Researcher: The target is a HEAT repeat protein from Fluviicoccus keumensis, possibly just one domain of it: MQTPAEPVRTPPPPPPLSEGDQLAKQLRESDPQRRVAAANRLGEMAEAGQLADGPLQQLINTYEMEDSPDVVDAVTLALGKSCHPAALDILVRSLNRDVLRISGLTLSILGANGDFKTMGILDALRKRLEEDSRPEAQLRLKEVNSAIKQIQLRAGRRVECESSPEAGGTDQPPQNASPAEAGPGSVKTDVGR

The starting design is a 63-residue minibinder: MISRRIRRLLIRLRIKRLRRILPKALKDYDKNADTDPEGETEARMNYAKFIDSQIQRGRARLA

Backbone model:
């Protein structure tokens, strides 16, 4: 009949894109609502530990270039749910922006996830903000102070991303679920955090 | 063309109004931070953050 070599020369169909890769493409669509939806879904994947490097890089690229505040907020949240150092790094680098373009959401995430190097950069930003009388800068100053305080309270304790639940099942006490934040927020339960 | 100029003017006026509200919200937060329950303190901070976010959205629409 026919030679198999000639009929089989057609390339095999490419594998379907992963959900993360499909969402990374959706992050580049012109409709900002579609971009927000993609960022939110990527954030859910990041929270579940399922965010691949490619989609993470697309979140980073979007964070750097996006003009829509809704999309920026969604992407910022998604980066905050990632435990990858590249996500923390891009958020820290954003603190070099003009004061009015620094995101309060980014500051909240840096308080939750940052380390002593982050705290040093936040302290430099605090000094810039203390000389700025604009009300937006005064709000940012309160957000920076809160982030520094959060990092100080965590000093010497395990970072939550490094104590991943995958590491050993659920030997973490339920204290992460409520008493650390829901009740008395200031003098906190010392569970070694 | 005139509709666009009017729309941009309205956005600017809204930003101006919001920028007068924000320092009042921050002052209310500061005055009550030591005496209010933590939930009300958090609510005052969230209100200030909301006002700020509306200012940022208005500025983005003018860019």
């Amino acid at each position: 009949m026919q030679t198999p070599a000639e009929p089989v020369r057609t390339p095999p169909p490419p594998p379907p894109l992963s959900e993360g890769d499909q969402l990374a493409k959706q992050l580049r669509e012109s409709d900002p609502q579609r971009r927000v939806a993609a960022a939110n879904r990527l954030g859910e994947m990041a929270e579940a530990g399922q965010l691949a490097d490619g989609p993470l890089q697309q979140l980073i690229n979007t964070y750097e270039m996006e003009d829509s505040p809704d999309v920026v907020d969604a992407v910022t949240l998604a980066l905050g749910k990632s435990c990858h150092p590249a996500a923390l790094d891009i958020l820290v680098r954003s603190l070099n922006r003009d004061v009015l373009r620094i995101s309060g959401l980014t500051l909240s995430i840096l308080g939750a996830n940052g380390d002593f190097k982050t705290m040093g950069i936040l302290d430099a930003l605090r000094k810039r903000l203390e000389e700025d009388s604009r009300p937006e800068a005064q709000l940012r100053l309160k957000e920076v102070n809160s982030a520094i305080k959060q990092i100080q309270l965590r000093a010497g304790r395990r970072v939550e991303c490094e104590s991943s639940p995958e590491a050993g099942g659920t030997d973490q006490p339920p204290q992460n679920a409520s008493p650390a934040e829901a009740g008395p927020g200031s003098v906190k339960t010392d569970v070694g955090r | 063309m005139i509709s666009r100029r009017i729309r941009r003017l309205l956005i600017r006026l809204r930003i101006k109004r919001l920028r007068r509200i924000l320092p009042k919200a921050l002052k209310d937060y500061d005055k009550n931070a030591d005496t209010d329950p933590e939930g009300e303190t958090e609510a005052r901070m969230n209100y200030a953050k909301f006002i700020d976010s509306q200012i940022q959205r208005g500025r983005a629409r003018l860019a």

How does it sit?

Modeller: Two binder helices lie against a mostly helical site. On the first, L22, P23, L26 and Y29 cover the target's P135, E136, Q138, L139 and K142, while R19 pairs with target E136 and D30 with target K142. On the second, M45 rests against target K142, and D52, R57 and R59 form salt bridges with target R140, D70 and E136, respectively. All structures and binding changes here are computed, not measured.

Researcher: What does D30K do to the binder?

Modeller: Computed binding goes down sharply. D30 forms a salt bridge with the target's K142, and the mutant cannot be placed reliably. Putting one positive charge beside another probably turns attraction into repulsion.

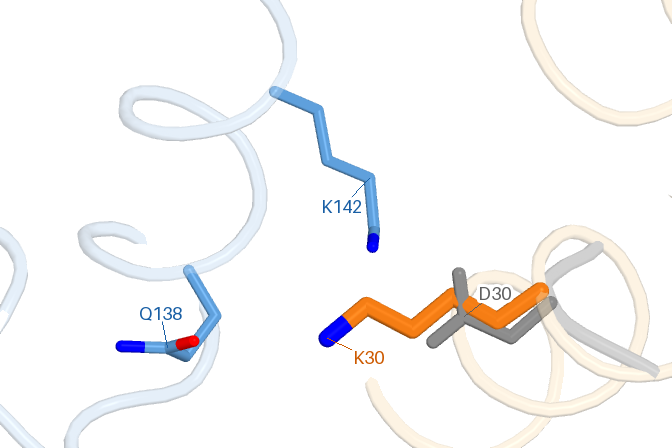
D30K overlaid on the earlier pose, with the old side chain gray, the new one orange and target Q138 and K142 blue. In every panel, a dashed line is a polar contact in that particular model; some don't hold up in repeat predictions, and the text doesn't count them.

Researcher: And M45V, on the second helix?

Modeller: Predicted binding is much weaker. Methionine lies against the target's K142, whereas valine keeps no lasting contact. The short, branched side chain probably lacks the reach.

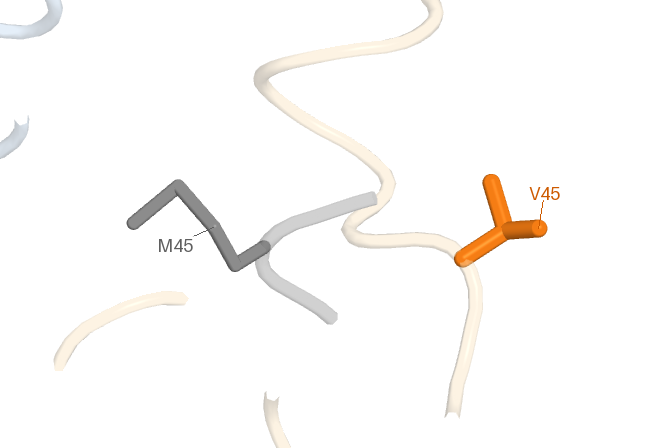
M45V, with the old binder overlaid on the new pose and no target residue close enough to draw.

Researcher: What about D52F with R59N?

Modeller: The predicted effect is strongly negative. The binder's F52 meets target E136, L139 and R140, but cannot form aspartate's salt bridge with R140. N59 gives up the bridge to E136, and binder R57 leaves target P69. Losing charge pairs may explain it, though the replacements are not separated here.

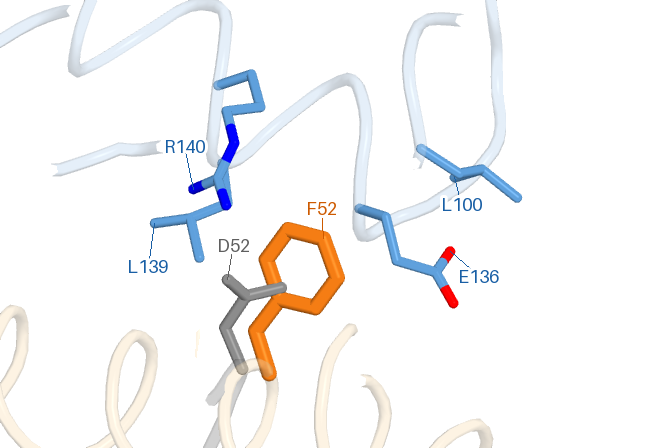
D52F beside target L100, E136, L139 and R140.

Researcher: How do R19N and E38L fare together?

Modeller: They are predicted to destabilize the complex greatly. The binder's R19 pairs with target E136, which the shorter, neutral asparagine only grazes. Position 38 has no regular target contact with either side chain, so the lost bridge is the likelier cause, though unproven.

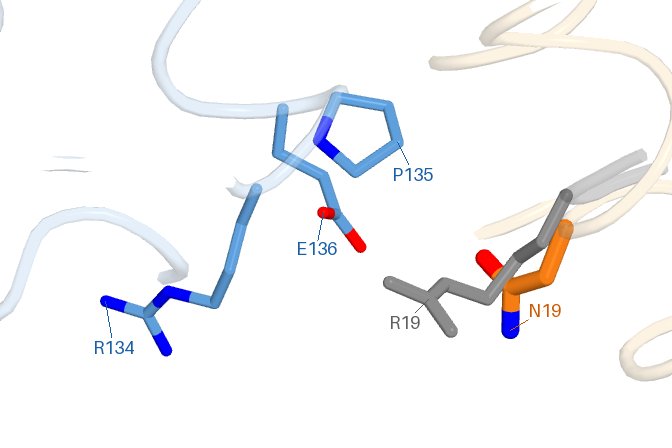
R19N near target R134, P135 and E136.

Researcher: Suppose L22A is combined with D30V.

Modeller: Computed binding falls steeply, and the mutant's placement is uncertain. Alanine has little bulk to replace leucine against target P135 and E136, and valine has no charge to offer K142. Either loss could be responsible.

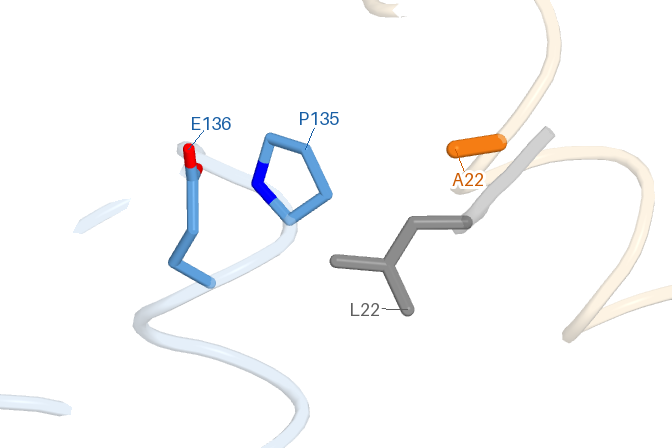
L22A overlaid on the earlier pose, by target P135 and E136.

Researcher: What happens with Q56R?

Modeller: Predicted binding is stronger, and this mutant becomes the working design. Glutamine brushes target P69, L100, I102 and R140; arginine brushes just P69 and R140, while binder R59 gains contact with L100. These small shifts do not clearly explain the gain, although a positive charge might suit the target's nearby acidic residues.

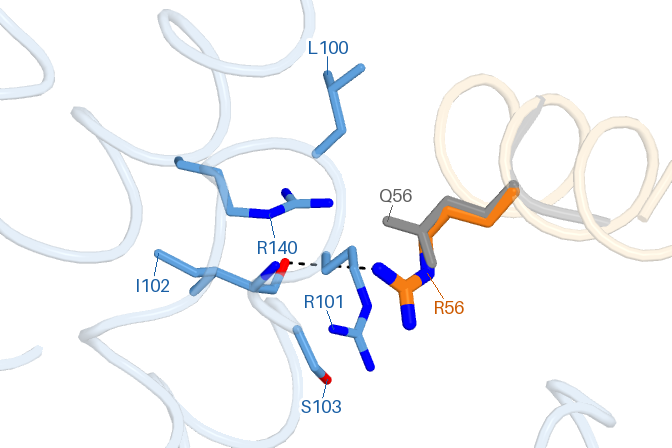
Q56R among target L100, R101, I102, S103 and R140.

Researcher: And L9F, on the first helix?

Modeller: It is predicted to be neutral, and is not kept. Neither side chain engages the target consistently. Binder R59 loses its contact with target L100, which suggests that contact matters little.

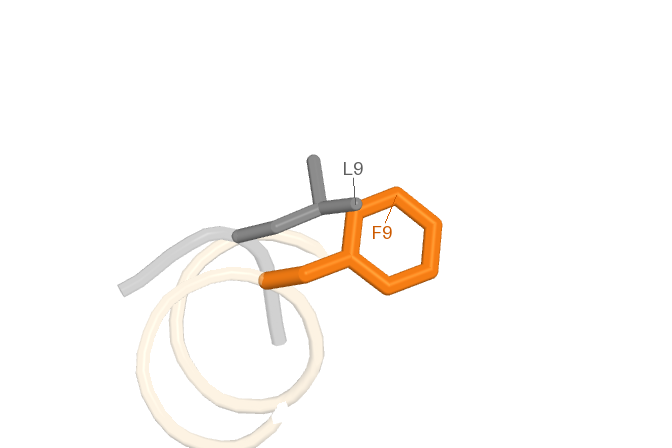
L9F, with no target residue near enough to draw.

Researcher: What comes of D30A plus K49E?

Modeller: The pair is predicted to be highly deleterious, with no dependable binding arrangement. Alanine removes the bridge to target K142. The binder's K49 lies against target L139 and E143, so glutamate there could be repelled by E143. Their separate shares are unknown.

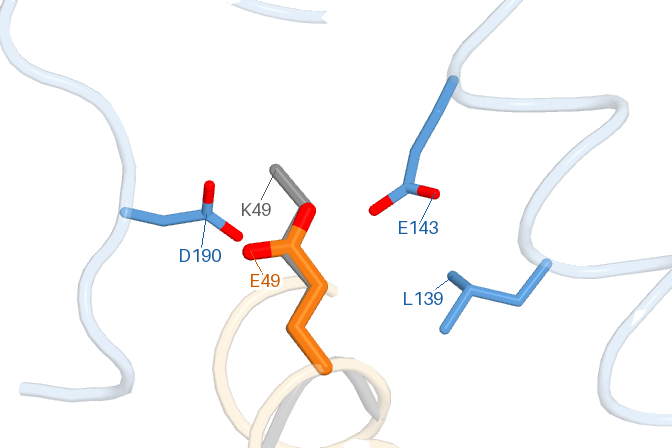
K49E overlaid on the earlier pose, with target L139, E143 and D190.

Researcher: How about L22W with M45Q?

Modeller: Predicted binding is far weaker, and the mutant's position is unresolved. Tryptophan may crowd the space leucine fills against target P135 and E136, while glutamine puts a polar group where methionine meets K142. Either or both could be at fault.

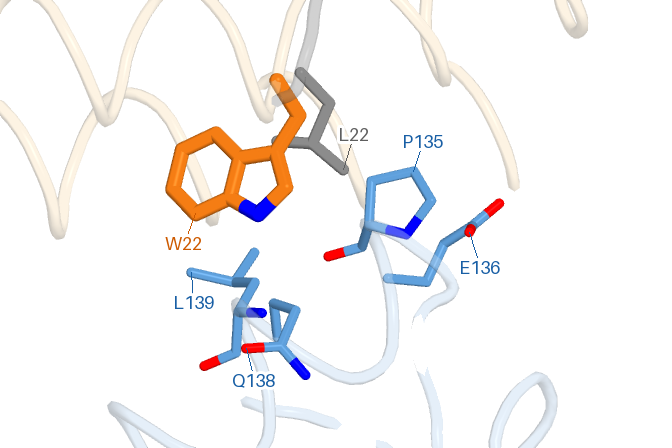
L22W overlaid on the earlier pose, beside target P135, E136, Q138 and L139.

Researcher: What does R59L do?

Modeller: Computed binding is essentially unchanged, so the working design stays. Leucine loses arginine's contact with target L100 and its bridge to E136, while binder I55 now meets E136. That bridge seems dispensable, which points toward D52F as the more costly half of the earlier pair with R59N.

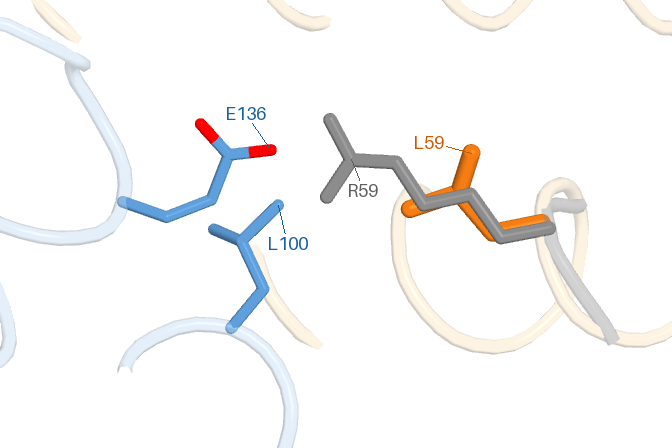
R59L near target L100 and E136.

Researcher: And D52E?

Modeller: The predicted effect is neutral, and aspartate stays. Glutamate preserves both the contact with target L139 and the salt bridge to R140, though binder R59 slips off L100. The position apparently tolerates extra length when the charge remains.

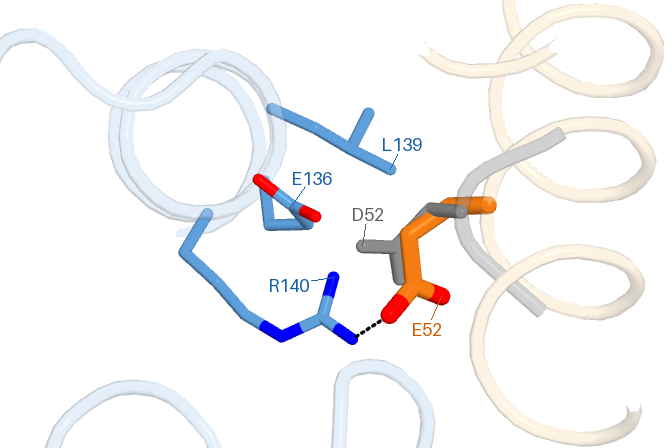
D52E with target E136, L139 and R140.

Researcher: What about P37G together with S53M?

Modeller: Computed binding goes up, and both join Q56R in the working design. Serine has no persistent target contact, but methionine reaches P69 and D70, and binder R56 settles against target P69 and S103. Position 37, in a loop, stays off the target. The added packing is a plausible cause, but glycine's flexibility could also contribute.

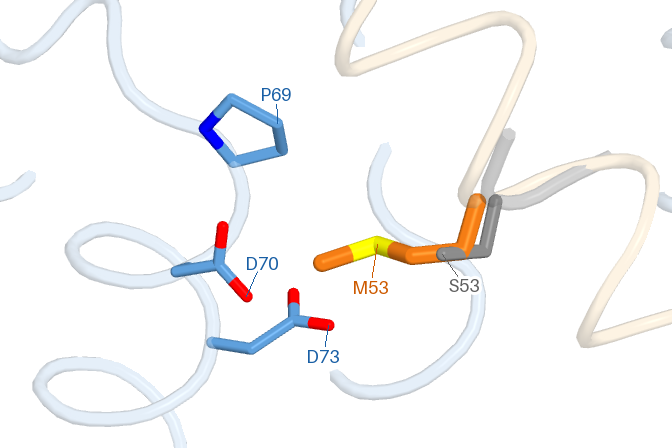
S53M beside target P69, D70 and D73.

Researcher: How does M45I with R56F compare?

Modeller: The predicted effect is very negative. Isoleucine only skims target L139 and K142, where methionine now sits snugly, echoing valine. R56 in the working design pairs with target D73, despite lying near the like-charged R140. Phenylalanine loses that bridge and the P69 contact, resting against R101 and S103. Binder R57 picks up D73, but M53 leaves P69 and D70, and R19 leaves P135. Neither replacement can be blamed alone.

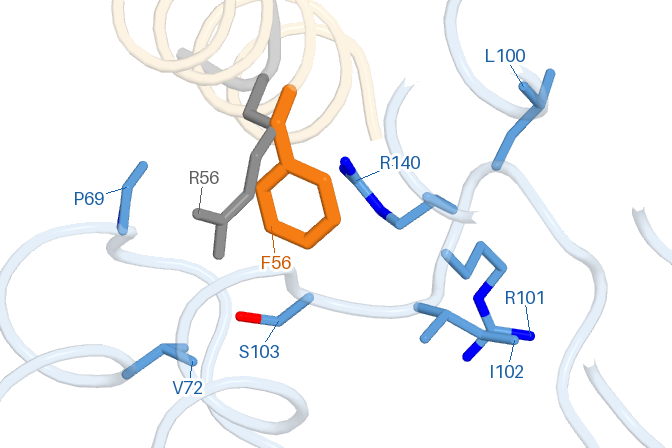
R56F among target P69, V72, L100, R101, I102, S103 and R140.

Researcher: What is the prediction for D52W?

Modeller: It is predicted to destabilize the complex severely. Tryptophan touches target E136 and L139 but forfeits the R140 bridge. Binder L26 gains P135, yet R19 loses packing against P135 and E136, and M45 against L139. Taken with the phenylalanine and glutamate mutants, this suggests an acid fits here and a bulky ring disturbs the interface.

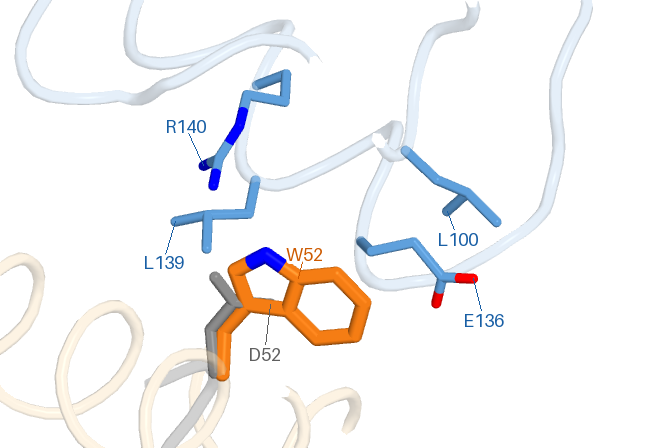
D52W, with the old binder overlaid on the new pose, near target L100, E136, L139 and R140.

Researcher: And Y29Q with R57Y?

Modeller: Computed binding drops a long way, and no trustworthy pose emerges. The binder's Y29 lays its ring against target K142, while R57 contacts P69 and pairs with D70. The mutant removes both that ring and that charge, so the cause remains ambiguous.

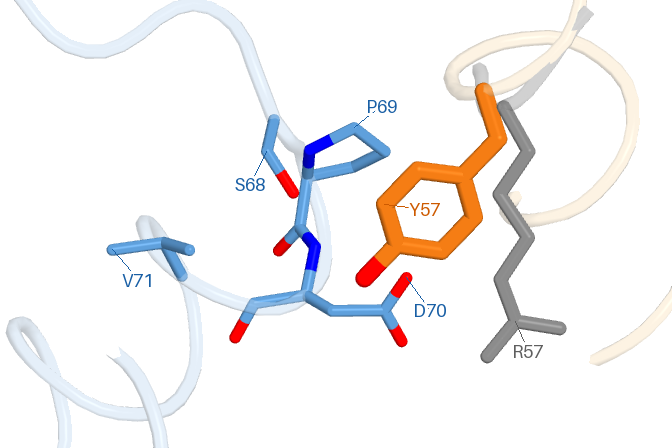
R57Y overlaid on the earlier pose, by target S68, P69, D70 and V71.

Researcher: What does L22E do?

Modeller: It is predicted to be strongly deleterious, leaving the binder's placement in doubt. Leucine covers target P135 and E136. Glutamate would presumably bring a negative charge against both a nonpolar ring and another acid.

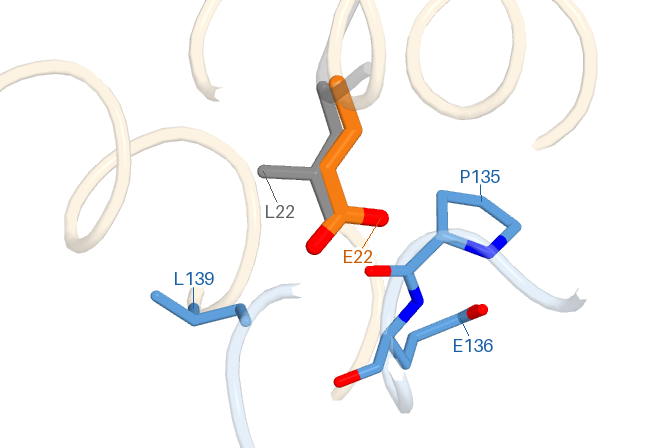
L22E overlaid on the earlier pose, near target P135, E136 and L139.

Researcher: And L22I?

Modeller: Predicted binding is much weaker, again without a reliable pose. Isoleucine matches leucine in size and nonpolar character but branches nearer the backbone, which may spoil the fit against target P135 and E136 or strain the helix. Being hydrophobic appears insufficient here.

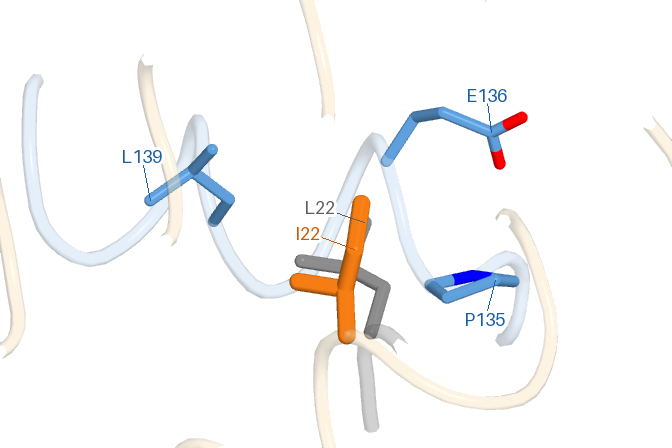
L22I overlaid on the earlier pose, beside target P135, E136 and L139.

Researcher: Which design is best overall?

Modeller: The one carrying P37G, S53M and Q56R, with a confidently modelled interface and far stronger predicted binding than the start: MISRRIRRLLIRLRIKRLRRILPKALKDYDKNADTDGEGETEARMNYAKFIDMQIRRGRARLA

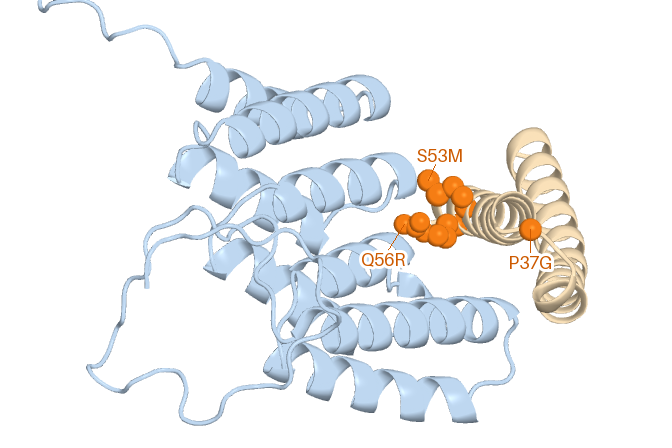
The final complex, with the target pale blue, the binder pale orange and the side chains changed by P37G, S53M and Q56R as orange spheres.

Researcher: What does this target want from a binder?

Modeller: The predictions favor well-fitted packing alongside complementary charges. The clearest preferences are leucine at binder position 22 against target P135 and E136, methionine at 45 against L139 and K142, aspartate at 30 facing K142, and either acid at 52 facing R140. Arginine at 56 is favored near target P69 and D73. Paired replacements give less certain support for M53 and R57 by target P69 and D70, R19 by E136, and Y29 by K142. Binder P23 and L26 also line the interface but are untested, while positions 9 and 59 each tolerate the nonpolar replacement tried alone.

The predictions argue against reversing the charge at 30, a bulky aromatic at 52, short branched side chains at 45, and even a near match for leucine at 22.